User: A proline sits in a short loop of this target, an HTH arsR-type domain-containing protein from Verrucomicrobiota, with glutamates on the helices to either side. How does a nanobody meet that surface?

Target: MSQKQSPAALEKIARSFRALSEPTRLMLLQELKAGPMSVNELVEISGLSQANISKQLAVLRDEGFLDREQRGTAAIYSIGDPMVMELCKLMCEGMNRRAKERAIHFSI

Starting nanobody: QVQLVESGGGLVQAGGSLRLSCAASGSTSSIIRMGWYRQAPGKQRELVAAISREGDIYYADSVKGRFTLSRDNAKNTVYLQMNSLKPEDTAVYYCNVRTRQEYWGQGTQVTVSS

This is the structural model for those sequences.
């Protein structure tokens, strides 16, 4: 039996990573880590257009990273799969560790 | 700029109640949300409750049904009514106000003895 992923499975995995490869979407995850927020709150916090914010939220929701709830006229977003925050944390920890090692190495 | 004044807190027996308040002053028209976070020793700061400008209220699962957040718009003040307190509610509670910047209160200790 093969332990390798099929080309189709790799494309699905890559799509999920692509959803995280945009600074605006990372900013949205950073804000939503603190708890649910409406689209209007995210627009006001970011200073970006409502169309841009809504589009970026939809990309993240389509990959299961966010949940959306309609509450009256407000669309409320929240972290859906908490694994997304662990992935981002792991990436940041690795980047910080490598930056610290290089600084120590060169300061000699 | 936004200045915050917190009050409330203290020591209470399990099952008791406390009420926290946080008054915002300064550039208050720019406030997007107000709320409370808490931090227990050795733990990360966590959201307890928050209210949006539109009046939508979020509660952490651990406090739903026991804590009530309310706001007096005329005073730009939020109140956290904490009922049925448990020892695990022991923490420093911080008022948080979000504009395009983030503002924190000085923190108030809440201690719930068993």
């Amino acid at each position: 039996m093969s332990q390798k992923q099929s080309p189709a499975a790799l494309e699905k995995i890559a799509r999920s990573f692509r959803a995280l490869s945009e600074p605006t979407r990372l900013m949205l995850l950073q804000e939503l880590k603190a708890g649910p927020m409406s689209v209007n709150e995210l627009v006001e916090i970011s200073g970006l257009s409502q169309a841009n914010i809504s589009k970026q939220l939809a990309v993240l929701r389509d990959e299961g990273f966010l949940d959306r709830e309609q509450r009256g006229t407000a669309a409320i977003y929240s972290i859906g799969d908490p694994m997304v925050m662990e992935l981002c944390k792991l990436m940041c920890e690795g980047m910080n560790r490598r930056a610290k090692e290089r600084a120590i190495h060169f300061s000699i | 700029q936004v200045q915050l004044v917190e009050s409330g807190g203290g020591l209470v027996q399990a099952g008791g109640s406390l009420r926290l308040s946080c008054a915002a002053s300064g550039s208050t028209s720019s406030i997007i949300r107000m709320g409370w976070y808490r931090q227990a020793p050795g733990k990360q700061r966590e959201l307890v409750a928050a209210i949006s400008r539109e009046g939508d209220i979020y509660y952490a699962d651990s406090v739903k049904g026991r804590f009530t957040l309310s706001r007096d718009n005329a005073k730009n003040t939020v109140y956290l009514q904490m009922n049925s307190l448990k020892p695990e509610d022991t923490a420093v509670y911080y008022c948080n106000v979000r504009t395009r910047q983030e503002y924190w209160g000085q923190g108030t200790q809440v201690t719930v003895s068993s």

Model: Everything here, structures and outcomes alike, is computed, and none of it is measured in an assay. Numbering is sequential along each chain, not by an antibody scheme. The proline is the target's Pro36, flanked by Glu31 and Ala34 on one helix and Glu41, Glu44 and Ile45 on another. The binder meets them with all three CDR loops and part of its framework.

User: What does Arg33His/Tyr58Phe/Arg98Ser do? Binder Arg33 hydrogen-bonds to the backbone of target Pro36 and lies against Met37. Binder Tyr58 rests on that proline, and Arg98 pairs with target Glu31 and touches Ile45.

Model: It brings a large predicted loss, with no reliable placement of the binder. Removing two positive charges beside an acidic surface may contribute, but no single replacement can be blamed.

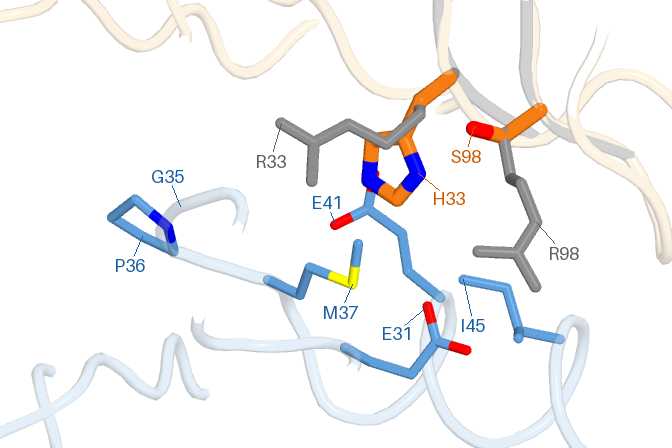
Arg33His and Arg98Ser overlaid on the earlier pose near target Glu31 and Pro36, with old side chains gray, new ones orange and target residues blue. Dashes in these pictures mark polar contacts in a single prediction; the text goes by what most predictions agree on, which may be fewer bonds.

User: And Arg53Asn/Asp56Gln/Thr99Val? In CDR2, Arg53 forms a salt bridge with target Glu44 and Asp56 grazes Ala74; in CDR3, Thr99 brushes Ile45.

Model: The prediction is essentially unchanged, so the starting design stays. Asn53 hydrogen-bonds to target Glu44, Gln56 reaches Ile76, and Val99 remains peripheral. Binder Tyr58 adds hydrogen bonds to target Glu41 and the Ser38 backbone, perhaps offsetting the lost charge pair.

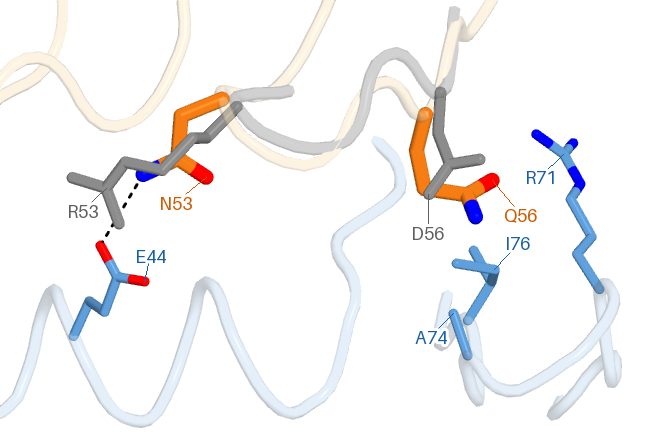
Asp56Gln and Arg53Asn with target Glu44, Ala74 and Ile76.

User: What about Arg100Gly? This CDR3 arginine only skims the target from Glu44 to Gly47.

Model: That gives a predicted loss. Glycine makes no lasting contact, though such light contacts hardly explain the result. Arginine may attract the acidic surface from a distance, or glycine may loosen the loop.

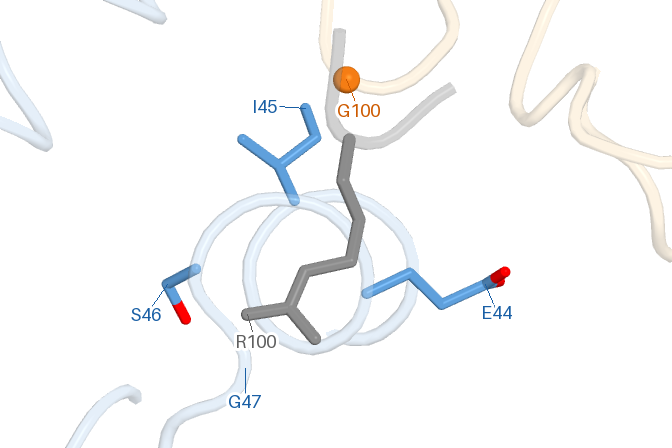
Arg100Gly beside target Glu44 through Gly47.

User: How does Ser52Gly/Asp56Tyr/Tyr58Thr fare? All are in CDR2: Ser52 touches target Glu41, Asp56 is near Ala74, and Tyr58 covers Pro36.

Model: A predicted gain makes this the best design so far. Tyr56 lies against target Pro36, Arg71 and Ile76 and hydrogen-bonds to Arg71, Thr58 meets Gly35, and Gly52 has no steady partner. The binder shifts, its Arg33 moving to pair with target Glu31 and its Glu54 leaving the like-charged Glu44. A ring plausibly suits the proline and the neighboring strands, though the three replacements share the credit.

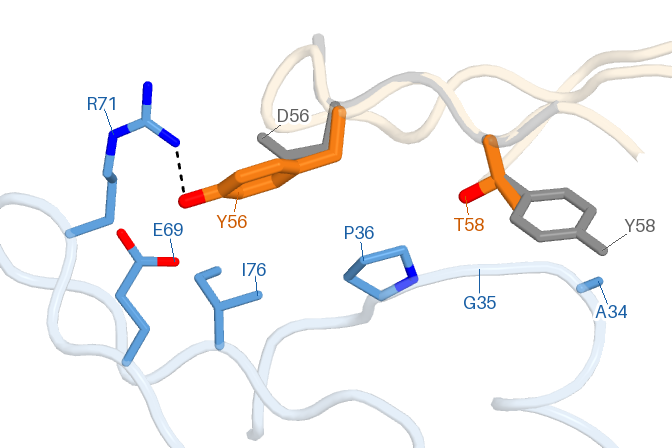
Asp56Tyr and Tyr58Thr, with both binders overlaid, near target Gly35, Pro36, Arg71 and Ile76.

User: Binder Ala50 has only glancing contact with target Ala34. What happens with Ala50Val?

Model: No real predicted change, and alanine stays. Valine is just as marginal, and binder Arg33 loses its bond to the target's Glu31 backbone. A little extra bulk seems tolerated without adding packing.

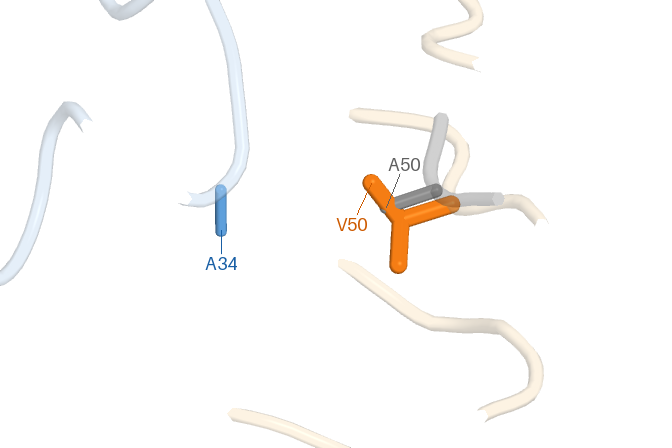
Ala50Val opposite target Ala34.

User: And Arg33Lys in CDR1? The arginine binds both the side chain and backbone of target Glu31 and leans on Ala34.

Model: The candidate is predicted to be about level and is not kept. Lysine pairs with target Glu41 instead and hydrogen-bonds to the Pro36 backbone, while other contacts come and go. With glutamates on both sides, either positive residue can apparently find a partner.

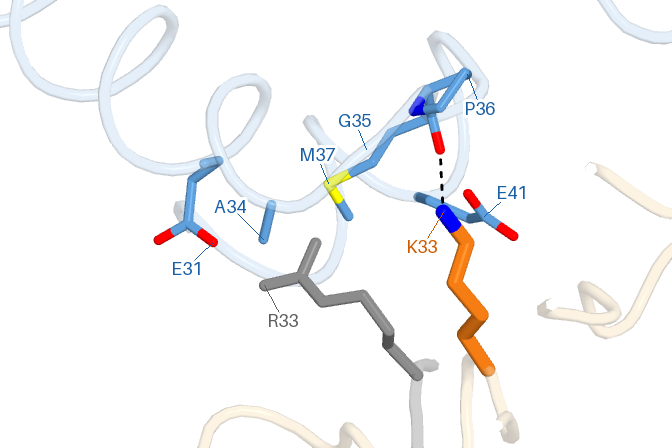
Arg33Lys among target Glu31, Pro36 and Glu41.

User: What of Ile32Tyr/Thr58Tyr/Arg100Ser? Binder Ile32 sits on target Glu41, Glu44 and Ile45, Thr58 touches Gly35, and Arg100 now bonds to the Glu44 backbone.

Model: The predicted loss is large. Tyr32 keeps the same neighbors, Tyr58 rests on target Pro36, and Ser100 loses contact. The pose moves, taking binder Arg33 away from target Glu31. Crowding by the rings and the missing arginine could each contribute.

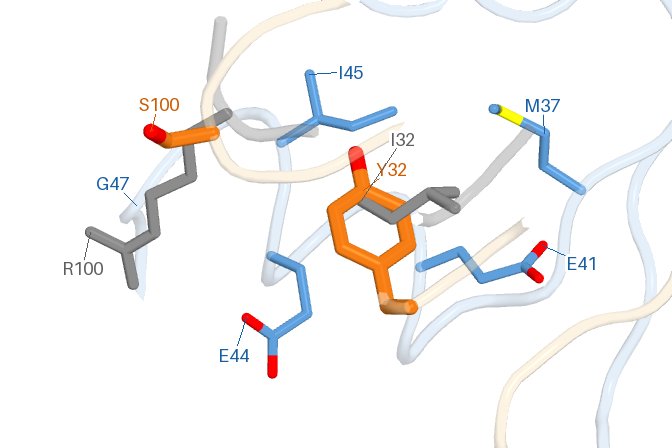
Ile32Tyr and Arg100Ser near target Glu41, Glu44 and Ile45.

User: How about Arg98Tyr? This CDR3 arginine still has its salt bridge to target Glu31 and its contact with Ile45.

Model: Predicted binding falls sharply. Tyrosine touches both residues and hydrogen-bonds to Glu31, but the binder shifts and its Arg33 loses target Glu31 and Ala34. The rigid ring probably fits only by disturbing the surrounding interface.

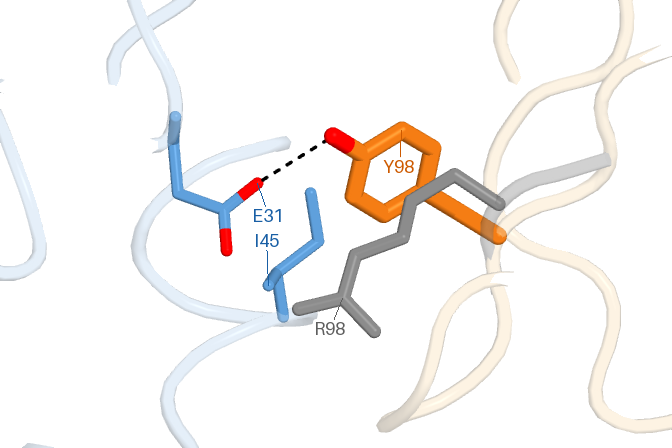
Arg98Tyr with target Glu31 and Ile45.

User: What comes of Ser30Asn/Ile32Val/Gly52Thr? In CDR1, Ser30 brushes target Glu44 and Ile32 covers Glu41, Glu44 and Ile45. Gly52 has no regular contact.

Model: This is a predicted gain and becomes the best design so far. Thr52 hydrogen-bonds to target Glu41, and binder Glu54 settles against Ser38 and Glu41. Asn30 and Val32 keep their predecessors' contacts. A hydroxyl facing a carboxylate is a plausible cause, though its effect is not isolated.

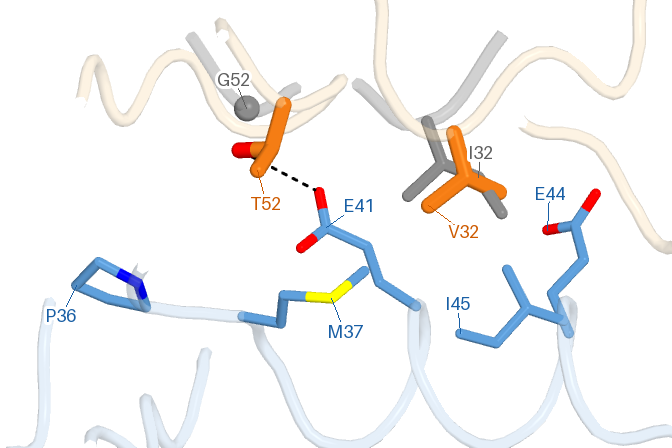
Ile32Val and Gly52Thr with target Glu41, Glu44 and Ile45.

User: And Val32Ala/Thr52Ile/Arg98Lys? Binder Val32 spans those same three helix residues, Thr52 bonds to target Glu41, and Arg98 pairs with Glu31.

Model: A large predicted loss follows. Ala32 reaches only target Glu41, and Ile52, lacking a hydroxyl, lies against Pro36 and Ile76. Lys98 keeps the salt bridge to Glu31, but binder Arg33 loses its own. Thinner packing and the missing hydrogen bond may both matter.

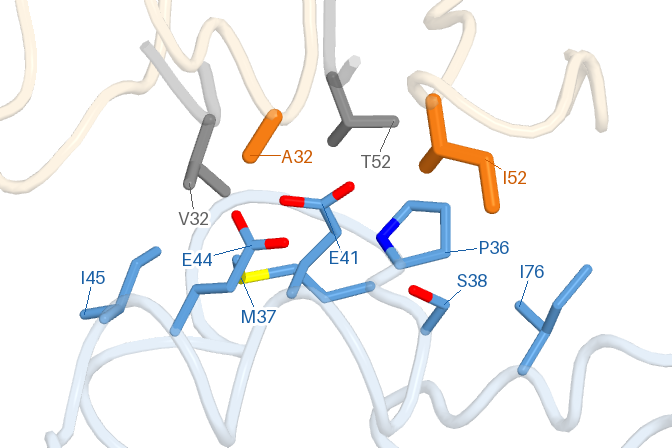
Val32Ala and Thr52Ile near target Pro36, Glu41 and Ile76.

User: What about Thr52Gly/Glu54Ala/Thr58Tyr? Binder Thr52 and the Glu54 backbone both bond to target Glu41. Glu54 also presses on Ser38 and Glu41 despite the like charge, and Thr58 touches Gly35.

Model: The result is a predicted loss. Gly52 scarcely reaches target Glu41, Ala54 keeps only the backbone bond, and Tyr58 stays on Gly35. Any relief from repulsion seems outweighed, perhaps by the lost bond and packing.

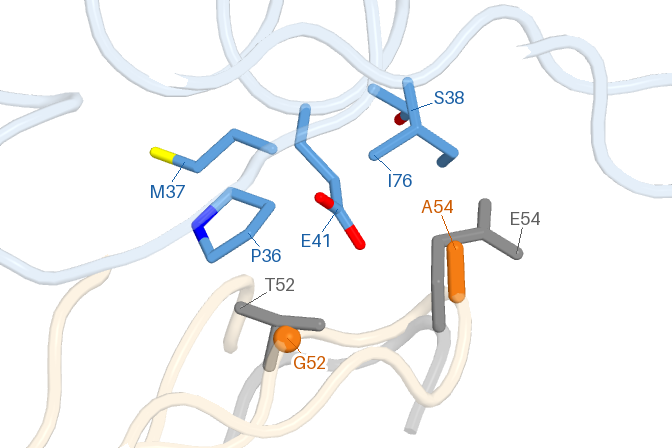
Glu54Ala and Thr52Gly beside target Ser38 and Glu41.

User: How does Ala50Arg do, given that the alanine just grazes target Ala34?

Model: It leads to a predicted loss. Arg50 bonds to the target's Glu31 backbone and lies on Ala34, exactly the contacts that binder Arg33 gives up. The long side chain appears to compete with its neighbor.

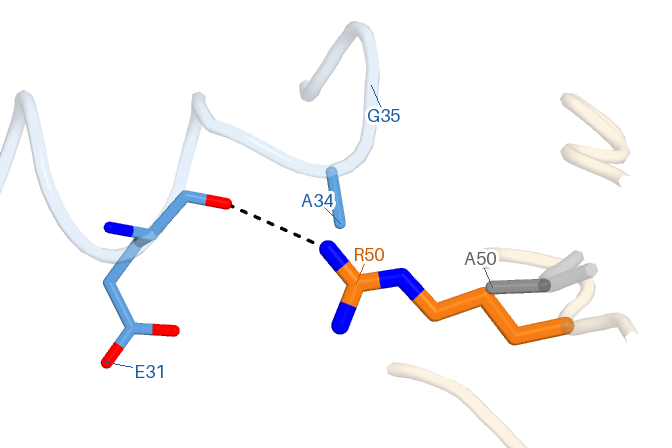
Ala50Arg with target Glu31, Ala34 and Gly35.

User: And Tyr56Phe? The binder's tyrosine currently rests on target Arg71 and Ile76.

Model: The prediction hardly moves, and tyrosine is retained. Phenylalanine keeps both contacts and also touches target Pro36, suggesting that the ring matters more than the hydroxyl.

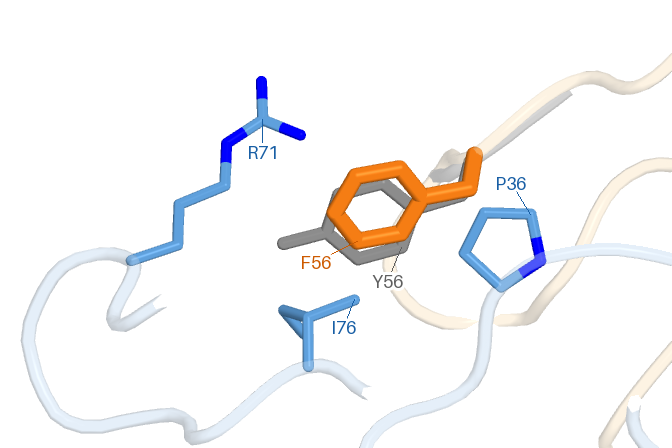
Tyr56Phe against target Pro36, Arg71 and Ile76.

User: What does Arg98Asn do? The arginine's contact is its salt bridge with target Glu31.

Model: It yields a predicted gain and is the new best design so far. Asn98 nestles against target Ile45, binder Thr52 and Tyr56 add packing on Glu41, and binder Glu54 hydrogen-bonds to Ser38. With binder Arg33 already paired to Glu31, the second bridge may be dispensable, and a compact residue may let CDR2 seat better.

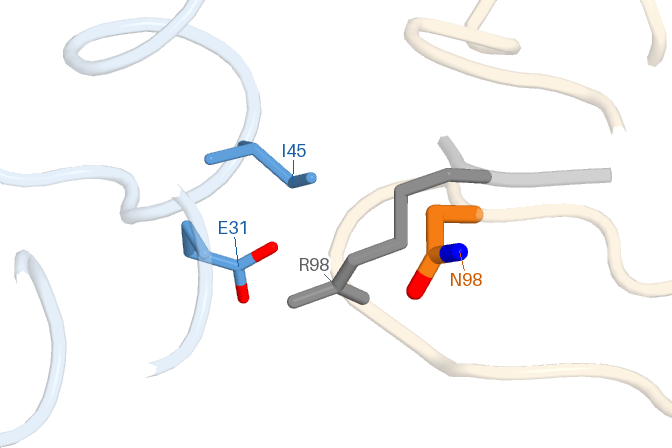
Arg98Asn near target Glu31 and Ile45.

User: What about Thr52Leu? The binder's threonine both hydrogen-bonds to target Glu41 and lies against it.

Model: The predicted loss is large, and no dependable pose emerges. Leucine cannot make that bond, but neither could glycine in a design that held its pose, so bulk is probably part of the trouble.

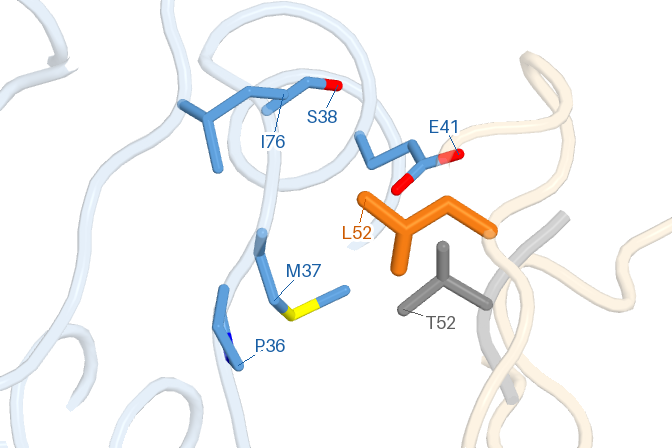
Thr52Leu near target Pro36, Ser38 and Glu41.

User: And Ala50Asp/Thr58Asp/Arg100Lys? Binder Ala50 is close to target Ala34, Thr58 touches Gly35, and Arg100 lies along Ile45 and Gly47.

Model: Here the model shows a large predicted loss and cannot place the binder with confidence. Two new carboxylates would face uncharged residues on a glutamate-rich surface, a likely penalty, though the lysine's part is unknown.

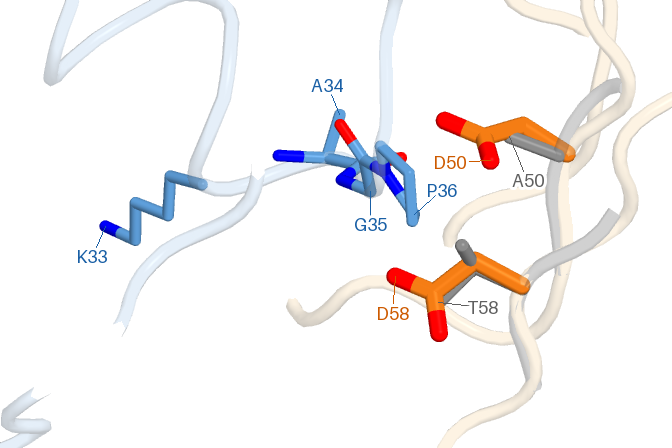
Thr58Asp and Ala50Asp overlaid on the earlier pose near target Lys33, Ala34, Gly35 and Pro36.

User: Which design comes out best overall?

Model: The one carrying Ser30Asn/Ile32Val/Ser52Thr/Asp56Tyr/Tyr58Thr/Arg98Asn, a large predicted gain over the start, with a confidently modelled interface.

Final nanobody: QVQLVESGGGLVQAGGSLRLSCAASGSTSNIVRMGWYRQAPGKQRELVAAITREGYITYADSVKGRFTLSRDNAKNTVYLQMNSLKPEDTAVYYCNVNTRQEYWGQGTQVTVSS

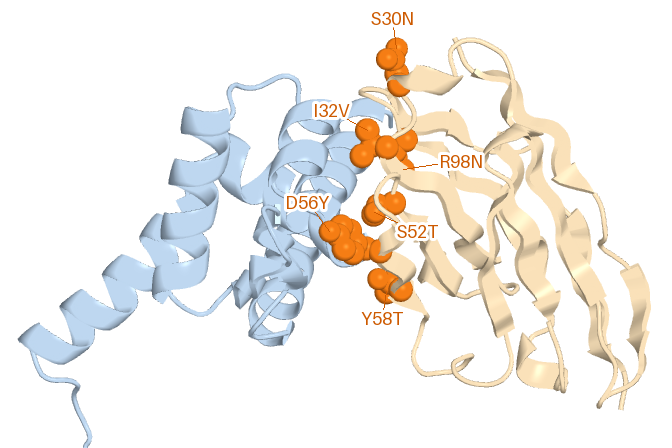
The final complex, with the target pale blue, the binder pale orange and side chains that differ from the start as orange spheres.

User: So what does this target want from a binder?

Model: The predictions favor surrounding target Glu41 with CDR2: a small hydroxyl-bearing residue at binder position 52, plus backbone hydrogen bonds from 53 and 54. They favor an aromatic ring at 56 against target Arg71 and Ile76, and a medium-sized aliphatic residue at 32 over Glu41, Glu44 and Ile45. Position 33 suits a positive side chain that can reach a glutamate, while Arg53 pairs with target Glu44. Beside target Ile45, compact asparagine is preferred at 98, and arginine is worth keeping at 100. Small, uncharged residues at 50 and 58 suit the target's Ala34 and Gly35.

The predictions argue against a large hydrophobic residue at 52, tyrosine at 98, arginine at 50 and, less certainly, added negative charge facing Ala34 and Gly35. A new contact seems worth little if it displaces a neighbor's.